Side-chain chemistry at a minibinder interface with a ThiamineS protein

This site on the ThiamineS protein from Desulfurococcus poses a problem of mixed chemistry. Its strands and adjoining loops present aromatic and aliphatic side chains among charges and exposed backbone groups, so a binder has to cover nonpolar surface while compensating any polar group it takes out of water. The binder here is a helical miniprotein of 76 residues. The structures are predictions and every outcome is inferred from them, with nothing measured.

Target sequence: MRIIVKAYSIFSDFIGGEVEISLDRDITVGELLEYLRGSYGMPQEPKPVVLVNGEITGLDRVLRNGDIVYIAPPFSGG

Starting binder sequence: MSEREREGQSLLLQIWQELARIDEILRRPGMTEGEARQVRRGFRRFDRLFRRAEEEVDESGLRELREMLREVRRMQ

Computed backbone of the complex, before any changes:
Amino acid sequence: MRIIVKAYSIFSDFIGGEVEISLDRDITVGELLEYLRGSYGMPQEPKPVVLVNGEITGLDRVLRNGDIVYIAPPFSGG
Amino acid sequence: MSEREREGQSLLLQIWQELARIDEILRRPGMTEGEARQVRRGFRRFDRLFRRAEEEVDESGLRELREMLREVRRMQ
Repeated sequence: MRIIVKAYSIFSDFIGGEVEISLDRDITVGELLEYLRGSYGMPQEPKPVVLVNGEITGLDRVLRNGDIVYIAPPFSGG
Repeated sequence: MSEREREGQSLLLQIWQELARIDEILRRPGMTEGEARQVRRGFRRFDRLFRRAEEEVDESGLRELREMLREVRRMQ
């Protein structure tokens, strides 16, 4: 499986803006965020807003080969 | 949290969503005429949302708007 991850704002400094990730299995959005934390030190606070192929998704979304994942800052009052 | 602050935060989220949609189309090789129309509509929606957001966000929201504008310039 190969995906592109593009990070915005405060998250972009951790992965250099954009990375291509190749994995030997499909993972969920939640598993991707853990991978980014472990491999790139990307924080999960504030909680990122995740978009897959232009649509906001939850942590349970299963990622597929060719997906483009966008990680953006949250806009809640915290 | 004030109603105005909540509205500004909702607009910022909508702007990120429009940018992601546009970016996804632009990454593909060979853009159809239908896709080109989608991109143009997306930038028009961005412009509308951006102007509303400028009226409703605080200083931290303005920082995010500036970053969104940089991303739009990269796309063009």

At the start, binder helix 1 runs from target F75 and S76, across target Y8 and Y70, to target K6 and E18. Helix 3 lies alongside, reaching target K6, Y8, S9 and F75. Each trial alters the parent, meaning the best binder so far, and is judged against it.

Trial 1 is W16F, in the middle of helix 1, and the predicted call is better. The tryptophan lies against target Y8, A72 and F75. Phenylalanine keeps those partners and adds target L51 and Y70, while binder L19 comes into contact with target Y8. In this background the smaller ring may let the helix settle more closely onto the strands. W16F is carried forward.

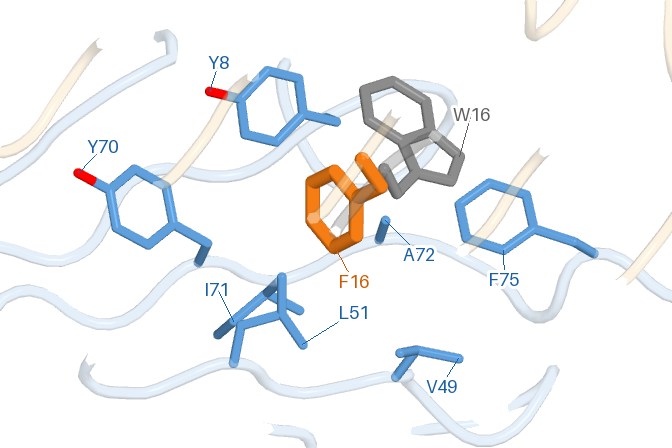
W16F is shown among target Y8, L51, Y70, A72 and F75, with the old side chain gray, the new one orange and target residues blue. Throughout, dashed lines are the polar contacts of just the one model drawn; only those that persist from model to model count as bonds in the text.

In trial 2 the change is E71Y, and the binder's modelled hold on the target is far looser. From helix 3, E71 forms a salt bridge with target K6 and rests against target Y8. The tyrosine variant cannot be placed reliably, so its contacts are unknown, but losing the charge that pairs with the lysine is a likely cause. The parent keeps E71.

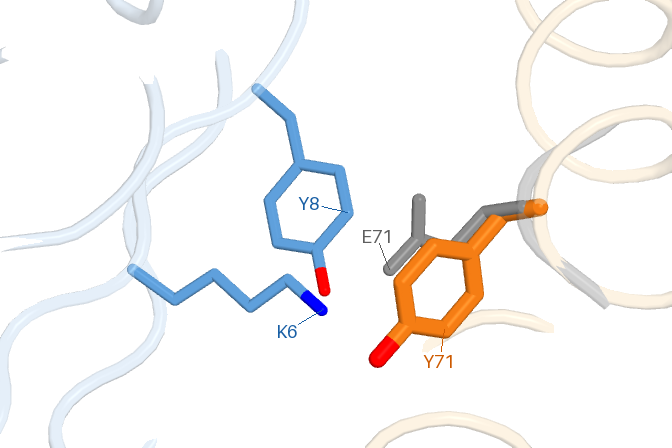
E71Y is laid onto the parent's pose beside target K6 and Y8.

Trial 3 concerns L13K, and predicted binding holds about level. Leucine and lysine at this helix 1 position both touch target I56 and F75. Presumably the lysine's methylenes stand in for leucine while its amine stays in water. With no clear gain, the parent is unchanged.

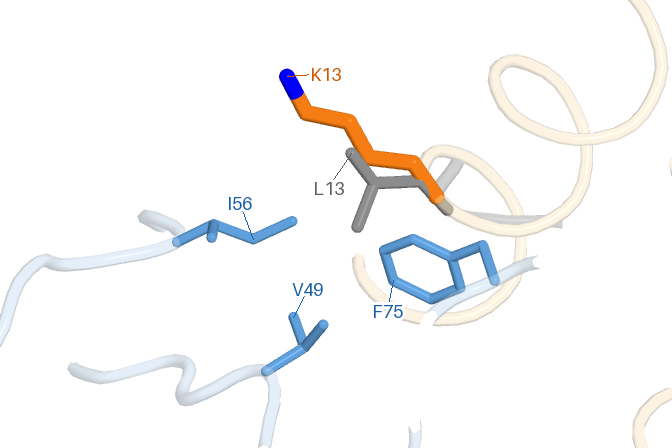
L13K is shown with target V49, I56 and F75.

For Q9V, trial 4, the computed call is worse. Q9 sits early in helix 1, against F75 and S76 of a target loop. Valine touches the same residues, but binder L19 loses target Y8. A short, beta-branched side chain may fit this loop less well and shift the helix a little. Q9 stays.

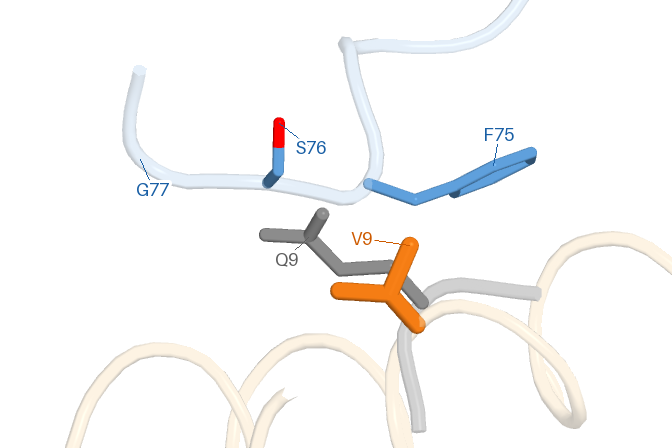
Q9V is shown beside target F75, S76 and G77.

Trial 5 makes the substitution A20L, and the expected effect is a much looser hold. The methyl group of A20, on helix 1, lies directly against target Y70, and with leucine there is no dependable binding arrangement. I infer that the helix passes too close to the ring to admit a large side chain, and the alanine remains.

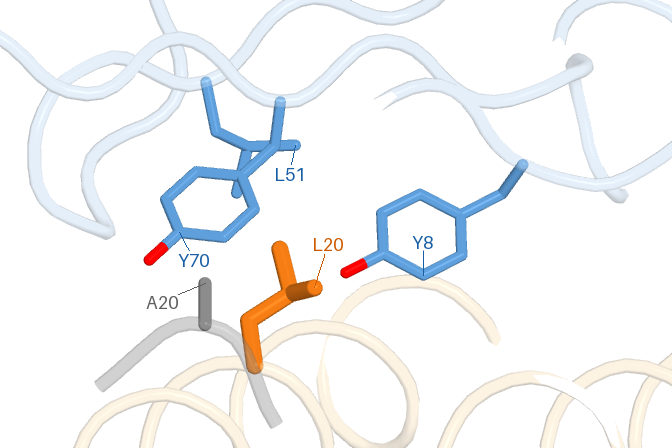
A20L is shown with target Y8, L51 and Y70.

With E71R, in trial 6, predicted binding worsens sharply. The glutamate that pairs with target K6 and touches target Y8 gives way to a cation, and the model no longer settles on a bound position. Repulsion from the lysine may contribute, although neutral tyrosine also does badly, so the missing carboxylate is the simpler explanation. The substitution is dropped.

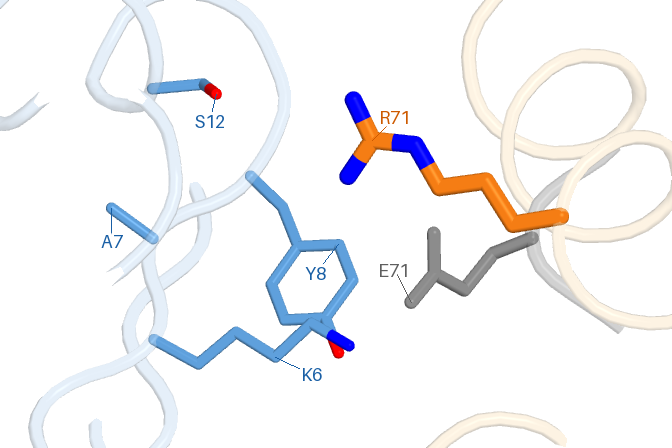
E71R is superimposed on the parent's pose near target K6, A7, Y8 and S12.

Trial 7 is L19W, and the prediction is far worse. In the parent, L19 on helix 1 leans on target Y8. The variant gives no trustworthy complex to inspect, but an indole may simply be too bulky for the space beside that tyrosine. Leucine is retained.

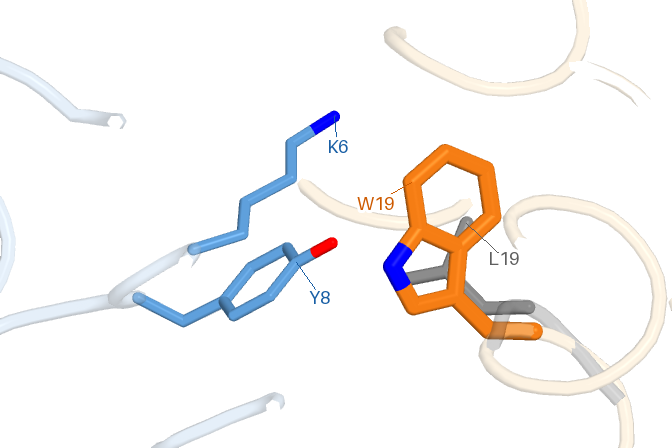
L19W is laid onto the parent's pose next to target K6 and Y8.

The change in trial 8 is L13F, and the computed hold is looser. The ring keeps the leucine's contacts with target I56 and F75 and reaches target L51, and binder M68 gains target F75. However, binder Q17 loses target L51 and binder L19 loses target Y8. Since flexible lysine is tolerated here, the rigid ring probably makes its contacts at its neighbours' expense. L13 stays.

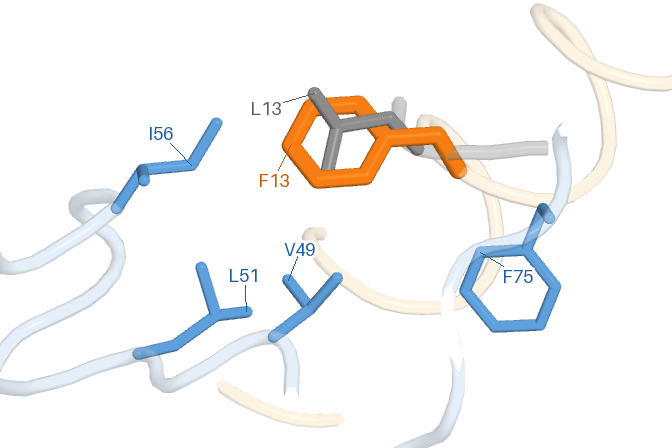
L13F is shown among target V49, L51, I56 and F75.

Trial 9 combines E67L and E71I, and modelled binding worsens greatly. In the parent's helix 3, E67 touches target S9 and hydrogen-bonds to its backbone, while E71 pairs with target K6. Aliphatic side chains can make neither polar interaction, and the variant's placement is uncertain. The other position 71 variants suggest that losing E71 could suffice, so the cost of E67L is unknown. Neither is kept.

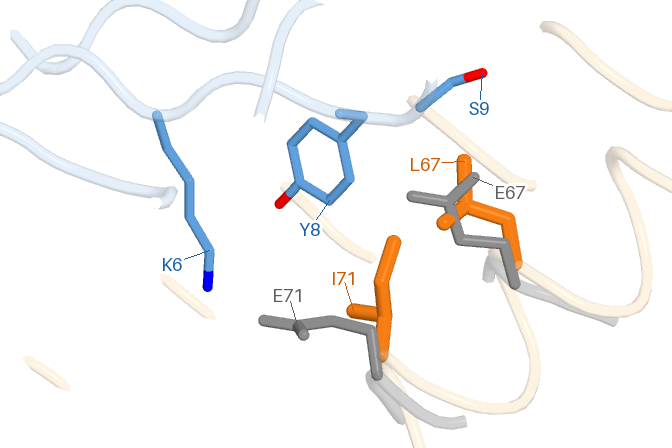
E67L and E71I are overlaid on the parent's pose with target K6, Y8 and S9.

For Q9I, trial 10, the predicted call is far worse. Where glutamine lies along target F75 and S76, isoleucine leaves the binder without a convincing docked position. Like valine, it is nonpolar and beta-branched, which seems to suit this spot poorly, though the contacts do not explain why its penalty is larger. The parent stands.

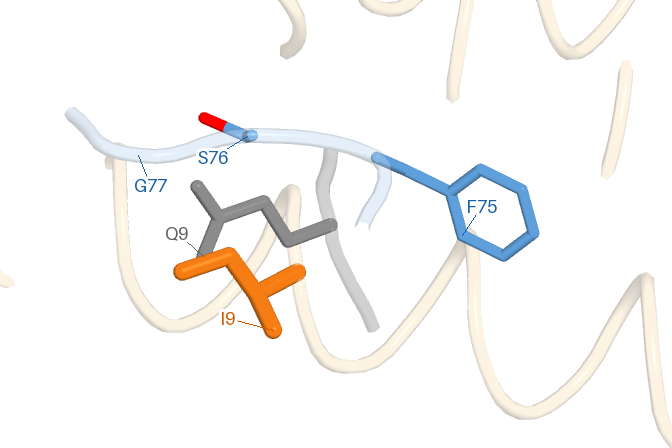
Q9I is shown next to target F75, S76 and G77.

In trial 11 the change is Q9E, and the expected hold is neither appreciably tighter nor looser. Glutamate has nearly the shape of glutamine and likewise meets target F75 and S76. Taken with valine and isoleucine, this suggests that position 9 favors a longer polar side chain, whether neutral or acidic. The parent keeps Q9.

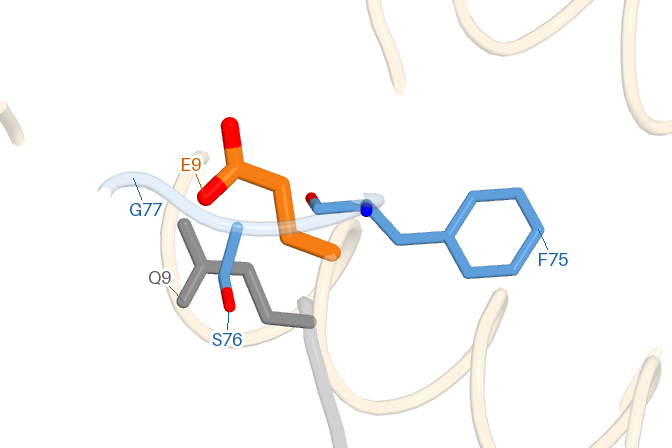
Q9E is shown alongside target F75, S76 and G77.

Trial 12 concerns Q17D, and predicted binding worsens greatly. Q17, on helix 1, rests on target L51, while the aspartate variant has no reliable pose. Aspartate is shorter and would bring a negative charge near both that leucine and target E55, so lost packing, desolvation and repulsion are all plausible costs. Glutamine remains.

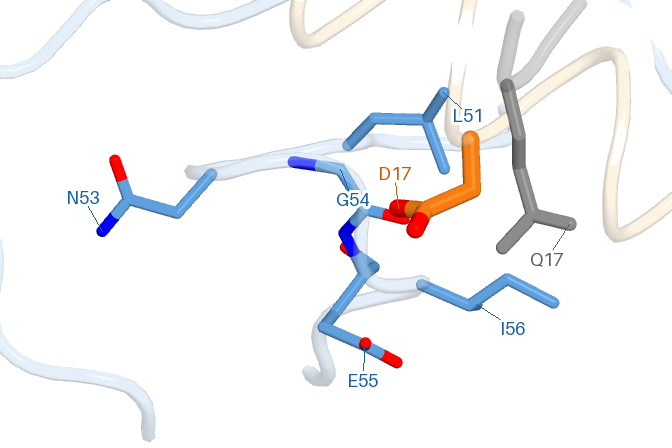
Q17D is laid onto the parent's pose near target L51, G54, E55 and I56.

Trial 13 is E24T, and the computed call is far better. E24, late in helix 1, lies against target Y70 and hydrogen-bonds to it through the binder backbone. Threonine keeps the backbone bond, adds one from its hydroxyl and touches target N53. The backbone of binder A20 now also bonds to target Y70, and binder R21 meets target G54. The compact polar residue appears to let the helix close around the tyrosine's hydroxyl. E24T joins W16F in the parent.

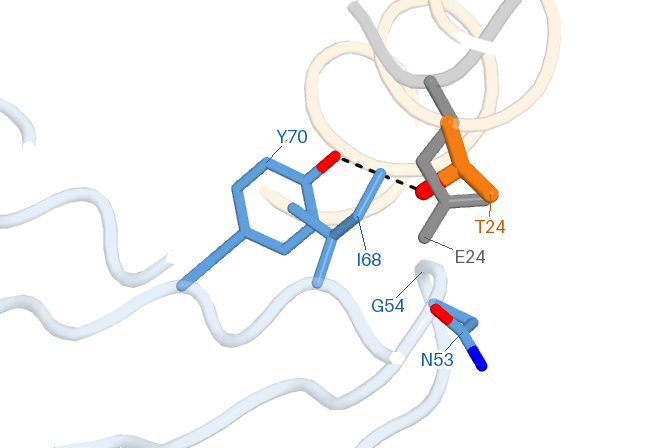
E24T is shown with target N53, G54, I68 and Y70.

Trial 14 makes the substitution E56F, and the modelled hold is tighter. Binder E56, on helix 2, has no persistent target contact, and phenylalanine only grazes target G77. Elsewhere, binder Q9 gains a hydrogen bond to the backbone of target F75, binder R27 meets target K6, and binder E64 trades target F75 for S9. Binder E67 loses target Y8 and its bond to the target S9 backbone. These mixed shifts do not clearly explain the gain, which may come indirectly from how the helices sit together. E56F is carried forward.

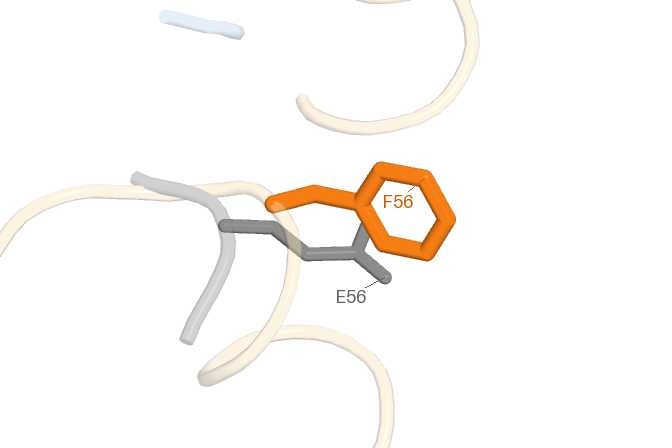
E56F is shown with no target residue close enough to be drawn.

With F16W and F46A together, in trial 15, predicted binding improves. The restored tryptophan keeps the phenylalanine's contacts with target Y8, V49, L51, Y70, A72 and F75, and adds target I71. Binder Q17 leaves target L51 to hydrogen-bond with target E55 and the G54 backbone. Binder position 46, on helix 2, has no lasting target contact before or after. Tryptophan may fit better in this altered binder than it does at the start, or F46A may supply the gain, and the trial cannot separate the two. Both enter the parent.

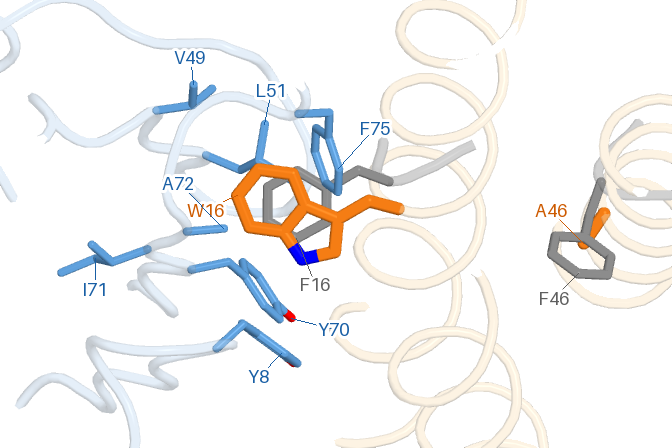
F16W and F46A are shown with target Y8, V49, L51, Y70, I71, A72 and F75.

For R21D, trial 16, the predicted call is worse. From helix 1, R21 lies over target G54 and forms a salt bridge with target E55, whereas aspartate only brushes target N53 and G54. Binder Q17 gives up its hydrogen bonds to this loop and returns to target L51, and binder R27 no longer packs against target K6. A short acid probably lacks both the reach and the charge to hold the loop, so R21 stays.

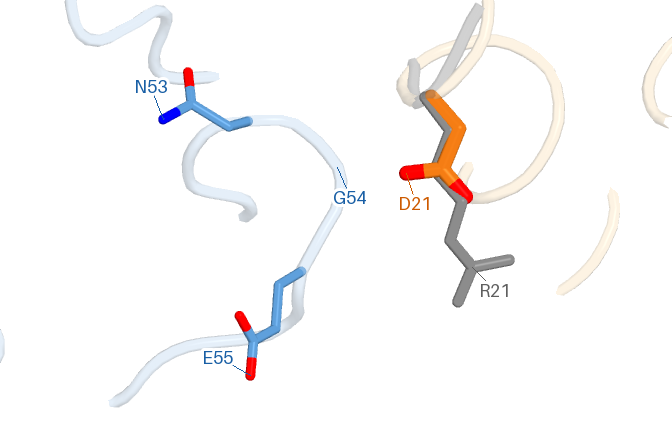
R21D is shown beside target N53, G54 and E55.

The best design overall is that of trial 15. It differs from the start by E24T, F46A and E56F, with position 16 back at tryptophan. It is predicted to bind far better than the start, and its interface is modelled with confidence.

Final binder sequence: MSEREREGQSLLLQIWQELARIDTILRRPGMTEGEARQVRRGFRRADRLFRRAEEFVDESGLRELREMLREVRRMQ

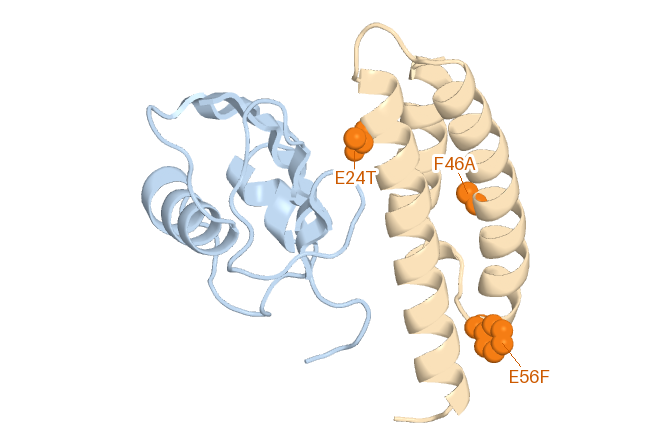
The whole final complex is shown with the target pale blue, the binder pale orange and the side chains that differ from the start as orange spheres.

For this target, the predictions favor an aromatic residue at binder position 16, seated among target Y8, L51, Y70, A72 and F75. The choice between phenylalanine and tryptophan may depend on the rest of the binder. Around it they favor moderate bulk, with leucine at 19 and leucine or lysine at 13. Against target Y70 they favor a small alanine at 20 and a hydrogen-bonding threonine at 24. Binder L12, D23, R27, E64 and M68 also line the final interface, but their preferences are untested.

At the rim, the predictions favor glutamate at binder 71 opposite target K6, glutamine at 17 and arginine at 21 facing target G54 and E55, and glutamine or glutamate at 9. Phenylalanine at binder 56 helps for reasons that remain unclear. The things to avoid in the binder are extra bulk at 19 and 20, an aromatic ring at 13, beta-branched nonpolar residues at 9, aspartate at 17 or 21, and loss of the acid at 71.